# Substitutions in a minibinder against a PemK/MazF family toxin

The target is a type II toxin-antitoxin system PemK/MazF family toxin from Pseudomonadota.

Target sequence: MRWWPEPMAGDIAWCHFPDNVHPKPKPRPALIILTKEDDEGRIFVSVAYGTSQKTDRLYRGEFRVTKGEHPAAYASAGLSYDTKFDLSKTLDLPYNDDYFSVPNHAPHGQIPKLGTLHPSMVRIAAAAFAATRKQA

Starting binder sequence: DLILEILEKFKKKLQKEFENVEAKDITPADVTFKHDGHKYRLEFVNPGPKIKDIVSVWLYKDGEDIASVTVTLKTVEEGIDKIIELVN

Structure prediction before any mutation:
């Protein structure tokens, strides 16, 4: 088992989400929302998963990064497809090789990183997150 | 790299069957093509972070995932034939 070094919030990671979270077990982009470290130095992340499905519709808590709308952000995130992220459904995962793998050609070295959320998307992501909190 | 070997075998055979066959070594690596007015995409992934000896190939039609096959180098030709059958 290999634990990955601490990422930054806003990093886009290459994640194999657990079967109980997603019905089709394949790796997907994951937006890292925050990181935590335990007493032994092991890193845990809270992530929102990304999907290339139905990116023409955004439900409460979702935002999208598309090549047409956000070409710089699309490139910065390391995306190969138009992608939406669902901030209403975050998951805490150990940042290790049970859930995260190095993308093809290791674009950021031997770490499971695709890219980083571009600063131009921060307000949009924050608004999506805030929308999830207003349902009370 | 098993993913790239499998991808190249798919590309070569699909080029004989379909139009606009294009392979990209991205994440995930893919092969795209057109048939009968539809856009198809095959994604090539390992089914888990530690699983390197098999490849899952996910078929999308116009952006919707419709099927998948799992292959090795020994079974890749059967997998390609299955994909061609599903498209036709």
């Amino acid at each position: 088992m290999r634990w990955w070094p601490e990422p930054m919030a806003g990093d886009i990671a290459w994640c194999h989400f657990p079967d109980n979270v997603h019905p089709k077990p394949k790796p997907r982009p994951a937006l890292i929302i925050l990181t935590k470290e335990d007493d032994e130095g092991r890193i845990f992340v809270s992530v929102a998963y990304g999907t290339s499905q139905k990116t023409d519709r955004l439900y409460r808590g979702e935002f999208r990064v598309t090549k047409g709308e956000h070409p710089a952000a699309y490139a910065s995130a390391g995306l190969s497809y138009d992608t939406k992220f669902d901030l209403s459904k975050t998951l805490d995962l150990p940042y290790n090789d049970d859930y995260f793998s190095v993308p093809n050609h290791a674009p950021h070295g031997q770490i499971p990183k695709l890219g980083t959320l571009h600063p131009s998307m921060v307000r949009i992501a924050a608004a999506a997150f805030a929308a999830t909190r207003k349902q009370a | 790299d098993l993913i790239l070997e499998i991808l190249e075998k798919f590309k070569k055979k699909l080029q004989k069957e379909f139009e606009n066959v294009e392979a990209k070594d991205i994440t995930p690596a893919d092969v795209t093509f057109k048939h009968d007015g539809h856009k198809y995409r095959l994604e090539f992934v390992n089914p888990g972070p530690k699983i390197k000896d098999i490849v899952s190939v996910w078929l999308y039609k116009d952006g919707e995932d419709i099927a998948s096959v799992t292959v090795t180098l020994k079974t890749v030709e059967e997998g390609i034939d299955k994909i061609i059958e599903l498209v036709n």

Every structure and outcome here comes from prediction, and no affinity has been measured.

Trial 1. What does P28V do in a binder loop? Result: It is predicted to destabilize the complex, and the starting design remains the running best. Proline packs against the target's W14 and Y81, and its backbone hydrogen-bonds to Y81. The valine variant cannot be placed reliably on the target, so its contacts are unknown. Proline's ring may help hold this loop in shape.

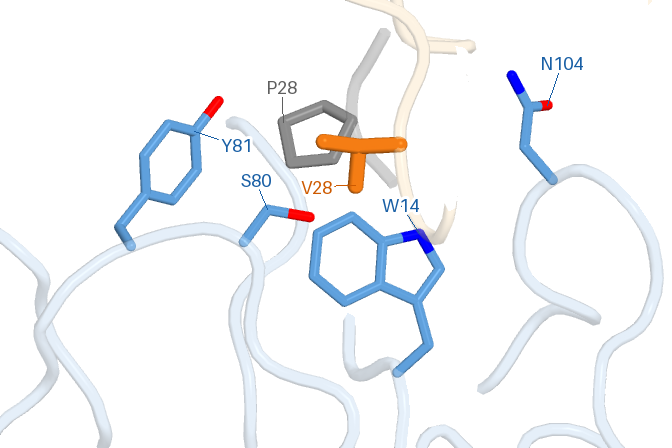
Binder substitution P28V, with the old side chain in gray, the new one in orange, and target residues W14, S80, Y81 and N104 in blue. Each close-up shows one of several predicted models, with close polar atoms joined by dashes; the text counts only contacts that most of the models share.

Trial 2. What follows from G48K, in another binder loop? Result: Computed binding goes up, making this the running best. Glycine only grazes the target's H16, whereas lysine forms a salt bridge with the target's D19. The backbone of binder P47 also gains a hydrogen bond to H16. A long, positive side chain probably helps by reaching an acidic group that glycine cannot.

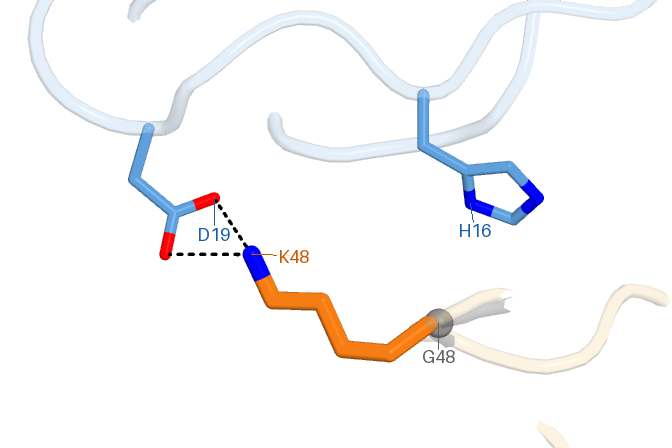
G48K with target residues H16 and D19.

Trial 3. How does P47Y fare next door? Result: The substitution is predicted to destabilize the complex and is dropped. Tyrosine hardly meets the target's H16, and proline's backbone hydrogen bond to it is gone. Binder P49 also stops packing against the target's F100. In this setting, the aromatic ring seems to bring nothing to offset those losses.

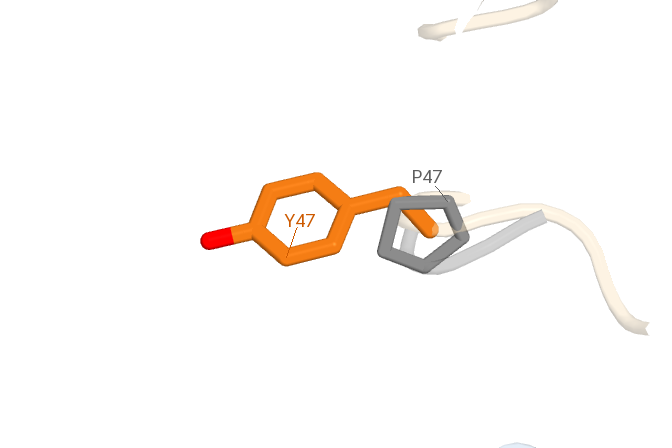
P47Y, with no target residue near enough to be drawn.

Trial 4. What happens when I26G removes a loop side chain? Result: Computed binding rises, and G26 joins K48 in the running best. Glycine keeps the backbone hydrogen bond to the target's N104 but gives up isoleucine's packing against the target's S80. Hydrogen bonds from the binder's D25 backbone to target H105, and from binder D30 and R41 to target Y81, also disappear. These losses do not explain the gain, though glycine's flexibility may ease strain in the loop.

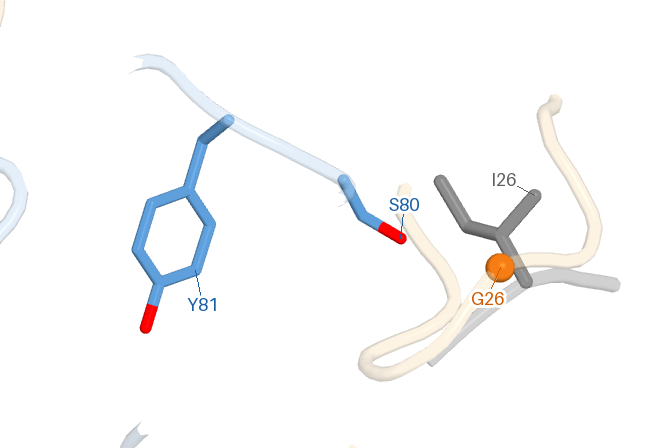
I26G with target residues S80 and Y81.

Trial 5. What does a polar side chain do at position 28, with P28Q? Result: Computed binding goes down sharply, so proline stays. Glutamine still packs against the target's W14 and Y81, and adds packing and hydrogen bonds with the target's S80. Neighboring binder T27, however, loses its packing on W14 and its hydrogen bonds to S80 and target N104. Despite a few gains elsewhere, the disturbance to that neighbor may outweigh what glutamine adds.

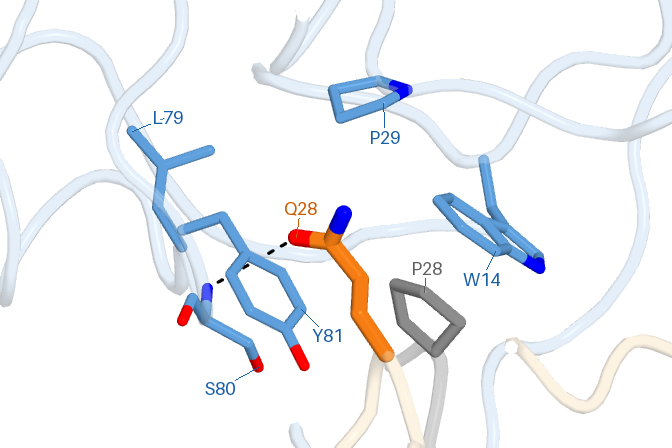
P28Q with target residues W14, P29, L79, S80 and Y81.

Trial 6. How does P47Y behave now that the binder carries G26? Result: It is predicted to destabilize the complex greatly and is set aside. Proline and tyrosine both merely brush the target's H16. Farther along the loop, binder P49 gains packing on target S101, while binder K50 loses its salt bridge to target D97. Binder D30 and R41 regain hydrogen bonds to target Y81, so the contacts only partly account for the fall.

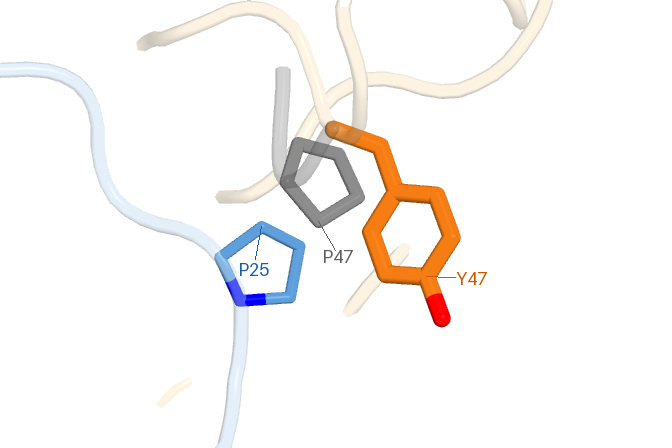
P47Y with target residue P25.

Trial 7. What comes of restoring the original residue with K48G? Result: Computed binding drops steeply, and lysine is kept. The salt bridge to the target's D19 gives way to glycine's faint contact with the target's H16. Together with trial 2, this suggests that lysine earns its place through that charge pair at this stage, with or without G26.

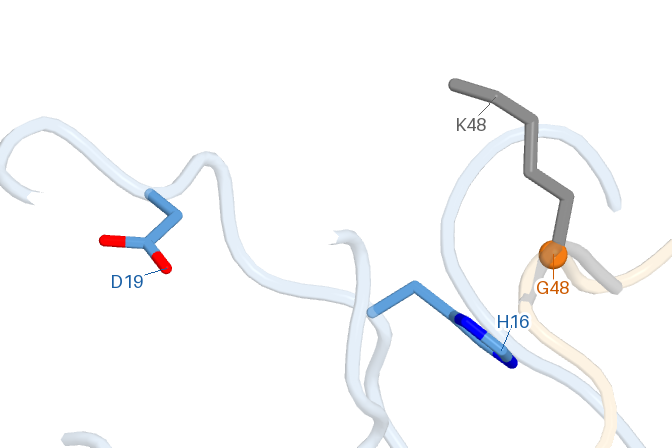
K48G with target residues H16 and D19.

Trial 8. What is the effect of D65T, on the binder's fifth strand? Result: A large destabilization of the complex is predicted, so aspartate stays. Its salt bridge to the target's K24 is exchanged for threonine's hydrogen bond to the target's Q53. Binder K48 also loses its bridge to target D19, and binder P49 its packing on target D98 and Y99. A neutral hydroxyl is probably a poor replacement for a negative charge beside this basic target loop.

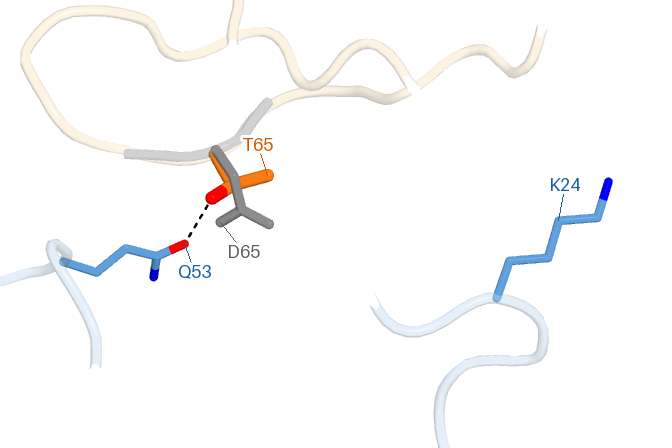
D65T with target residues K24 and Q53.

Trial 9. What about a small polar residue at position 47, with P47N? Result: Computed binding goes down, leaving the running best unchanged. Where proline scarcely reaches the target's H16, asparagine makes a backbone hydrogen bond to it and packs against the target's K26. Yet binder K48 loses its bridge to target D19, and binder P49 leaves target D97 and D98. Position 47 appears to influence how its neighbors sit.

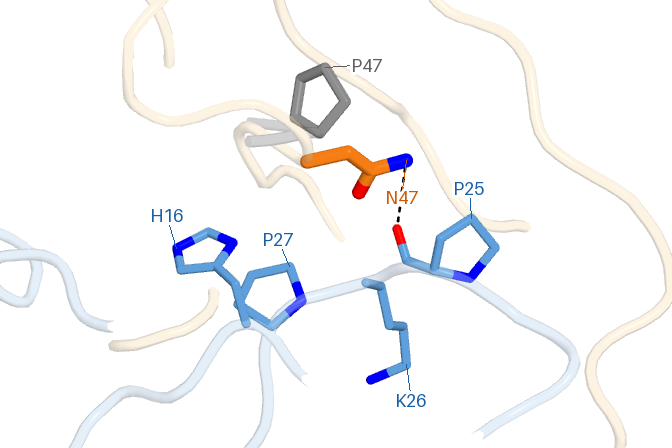
P47N with target residues H16, P25, K26 and P27.

Trial 10. What happens when the loop substitutions P28Q and P47Y come together with Y60V, on the fourth strand? Result: The combination is predicted to stabilize the complex, and all three enter the running best. Binder Q28 packs against target S80 and Y81, where proline met W14 and Y81. Binder Y47 only skims target H16, as proline did. Binder V60 keeps tyrosine's faint contact with target K26 but not those with S52 and Q53. Elsewhere, binder D25 and D30 gain hydrogen bonds to target N104 and Y81, respectively, while binder T27 loses several contacts. P28Q and P47Y each do badly alone, so their effects seem to depend on context. Y60V is never tested alone, and no single substitution can take the credit.

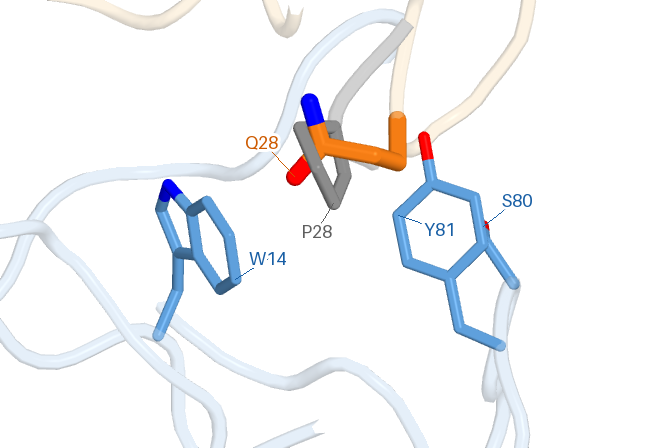
P28Q with target residues W14, S80 and Y81.

Trial 11. How does the third strand respond to R41A? Result: Computed binding falls a long way, and arginine is retained. It packs against the target's Y81, whereas alanine makes no lasting contact with the target. Binder D25 also loses its hydrogen bond to target N104. Arginine's long side chain likely supplies the reach needed to cover the tyrosine ring.

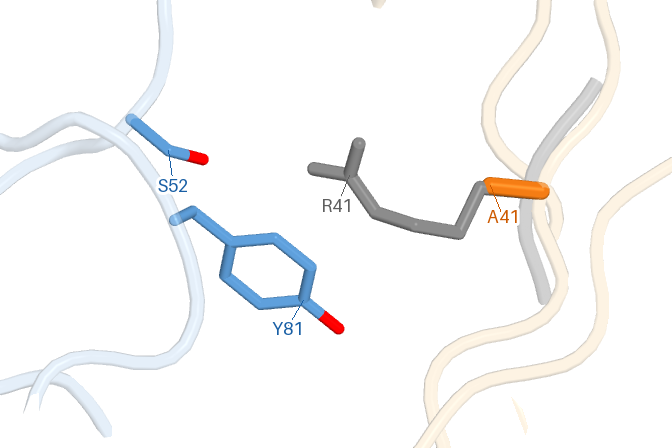
R41A with target residues S52 and Y81.

Trial 12. What does E43R, a charge reversal on the same strand, do? Result: It is predicted to destabilize the complex severely and is not kept. Glutamate forms a salt bridge with the target's K26 and packs against the target's Y81. No dependable binding arrangement emerges with arginine. A plausible reason is that it replaces attraction to K26 with repulsion.

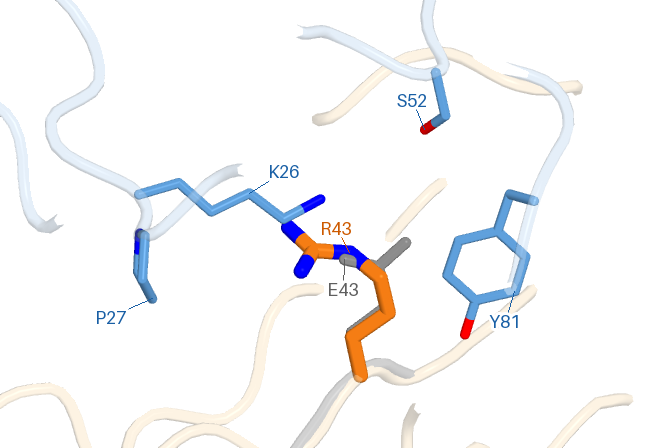
E43R, laid onto the earlier design's pose, with target residues K26, P27, S52 and Y81.

Trial 13. What changes with D1N, at the binder's N-terminus? Result: Computed binding stays about level, and the running best keeps aspartate. That residue lightly touches the target's N104 and H105, while asparagine hydrogen-bonds to N104. Binder D25 and R41 also gain hydrogen bonds, to target H105 and Y81. Extra bonds need not help, perhaps because exposed polar groups are already satisfied by water.

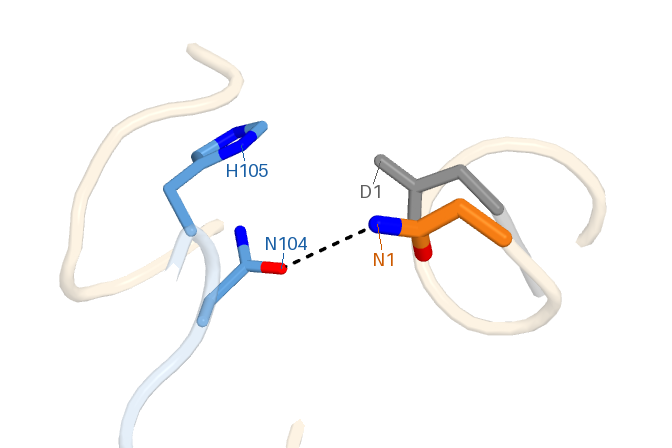
D1N with target residues N104 and H105.

Trial 14. What does one extra methylene do in the loop substitution D25E? Result: Computed binding declines, so D25 stays. Aspartate hydrogen-bonds to the target's N104 and H105 and packs against H105. Glutamate manages only a backbone hydrogen bond to H105. Since the charge is the same, the shorter side chain probably positions its carboxylate better.

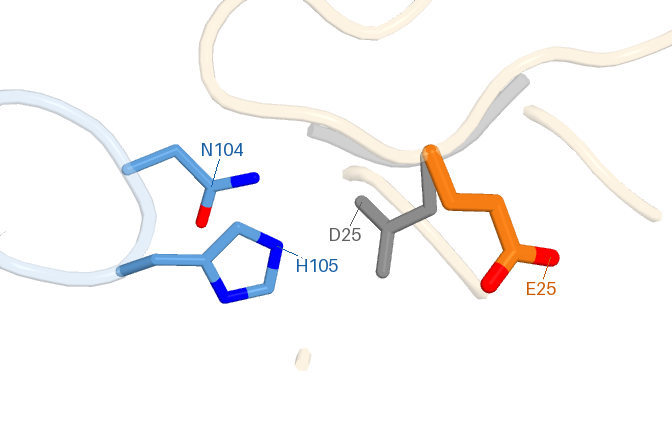
D25E with target residues N104 and H105.

Trial 15. How does the binder fare with D25L and K50S in its loops, plus N46S on the third strand? Result: The set is predicted to destabilize the complex strongly, and none is carried forward. Leucine, like glutamate before it, makes only a backbone hydrogen bond to target H105. Position 46 touches the target lightly with either residue. Binder S50 still packs against target D97 but lacks lysine's salt bridge to target D98. The surrounding loop also shifts, with binder Y47 and K48 gaining contacts and P49 losing several. The lost polar interactions are likely causes, but the blame cannot be apportioned.

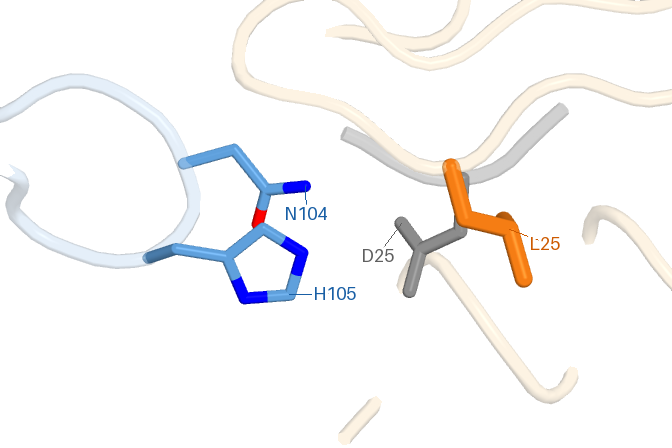
D25L with target residues N104 and H105.

Trial 16. What does a hydrophobic residue do at position 65, with D65L? Result: Computed binding goes far down, and aspartate again stays. In the running best it now forms salt bridges with the target's K26 and R28, packs against K26 and Q53, and makes a backbone hydrogen bond to Q53. The leucine variant has no trustworthy modelled position. Like threonine, leucine lacks the negative charge that this basic patch seems to favor.

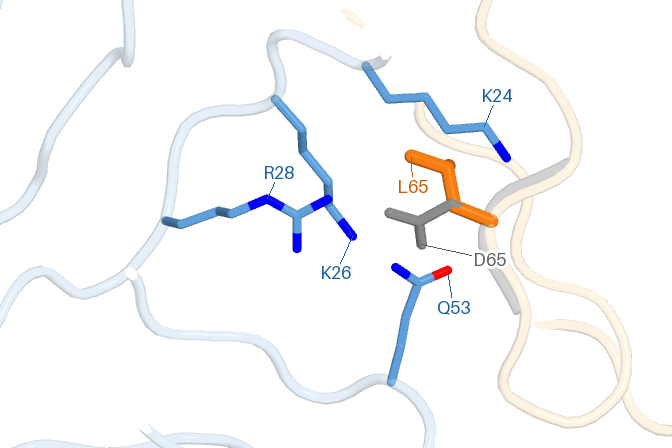
D65L, laid onto the earlier design's pose, with target residues K24, K26, R28 and Q53.

Trial 17. What follows from I3L, in the binder's first helix? Result: Leucine is predicted to stabilize the complex and becomes part of the running best. Isoleucine just grazes the target's N104, while leucine packs against it, perhaps because it branches farther from the backbone. Binder R41 gains a hydrogen bond to target Y81, and binder Y47 now packs on target H16 and hydrogen-bonds to the backbone of target K24. Binder P49 loses contacts, so the gain may reflect a wider resettling.

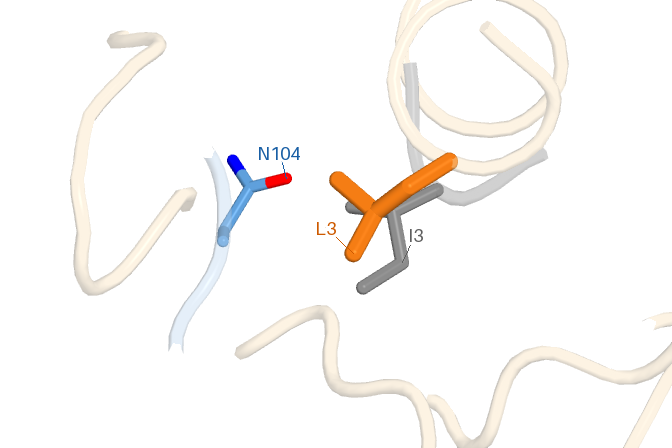
I3L with target residue N104.

Trial 18. What is the outcome of V45K, on the third strand? Result: Computed binding goes down heavily, and valine is kept. Valine packs against the target's P27, but the lysine variant yields no convincing placement. A long, charged side chain probably fits this nonpolar contact poorly and may be repelled by the target's nearby K26.

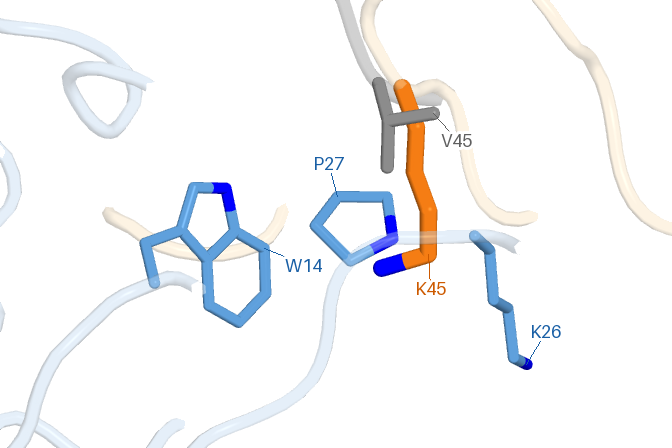
V45K with target residues W14, K26 and P27.

The best design overall comes from trial 17 and carries I3L, I26G, P28Q, P47Y, G48K and Y60V. Its computed binding is far above that of the start, and its interface is predicted with confidence.

Final binder sequence: DLLLEILEKFKKKLQKEFENVEAKDGTQADVTFKHDGHKYRLEFVNYKPKIKDIVSVWLVKDGEDIASVTVTLKTVEEGIDKIIELVN

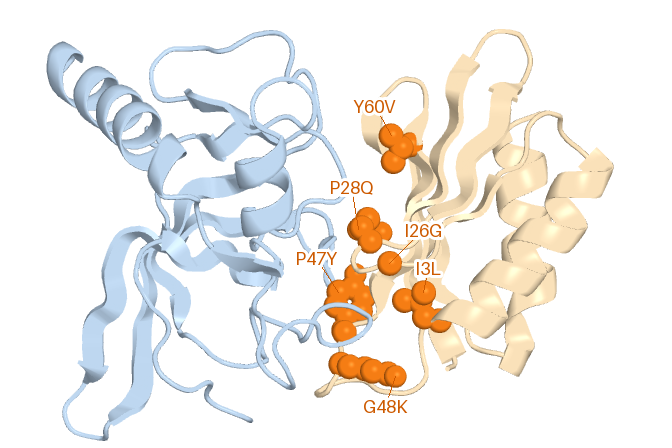
The whole final complex, with the target in pale blue, the binder in pale orange, and side chains that differ from the start as orange spheres.

What does this target want from a binder? The predictions favor acidic side chains at binder positions 43 and 65, facing the target's K26 and R28, and a compact nonpolar valine at 45 against the target's P27. Around the target's Y81, they favor the long arginine at binder position 41, accompanied by Q28 and D30. At the target's N104 and H105, they favor a short aspartate at 25, glycine at 26 and leucine at 3.

In the binder's 47–50 loop, Y47 ends up against target H16, K24 and P27, and K50 pairs with target D98. Lysine is preferred to glycine at 48, although its salt bridge to target D19 has given way to a backbone hydrogen bond with target V102 in the final model. Binder W58, never varied, packs against target H22, P25 and K26.

The predictions argue against positive charge at binder positions 43 and 45, neutral residues at 65, lengthening D25 and trimming R41. They also disfavor replacing the starting prolines at 28 and 47 one at a time: Q28 and Y47 come out ahead only when introduced together with V60.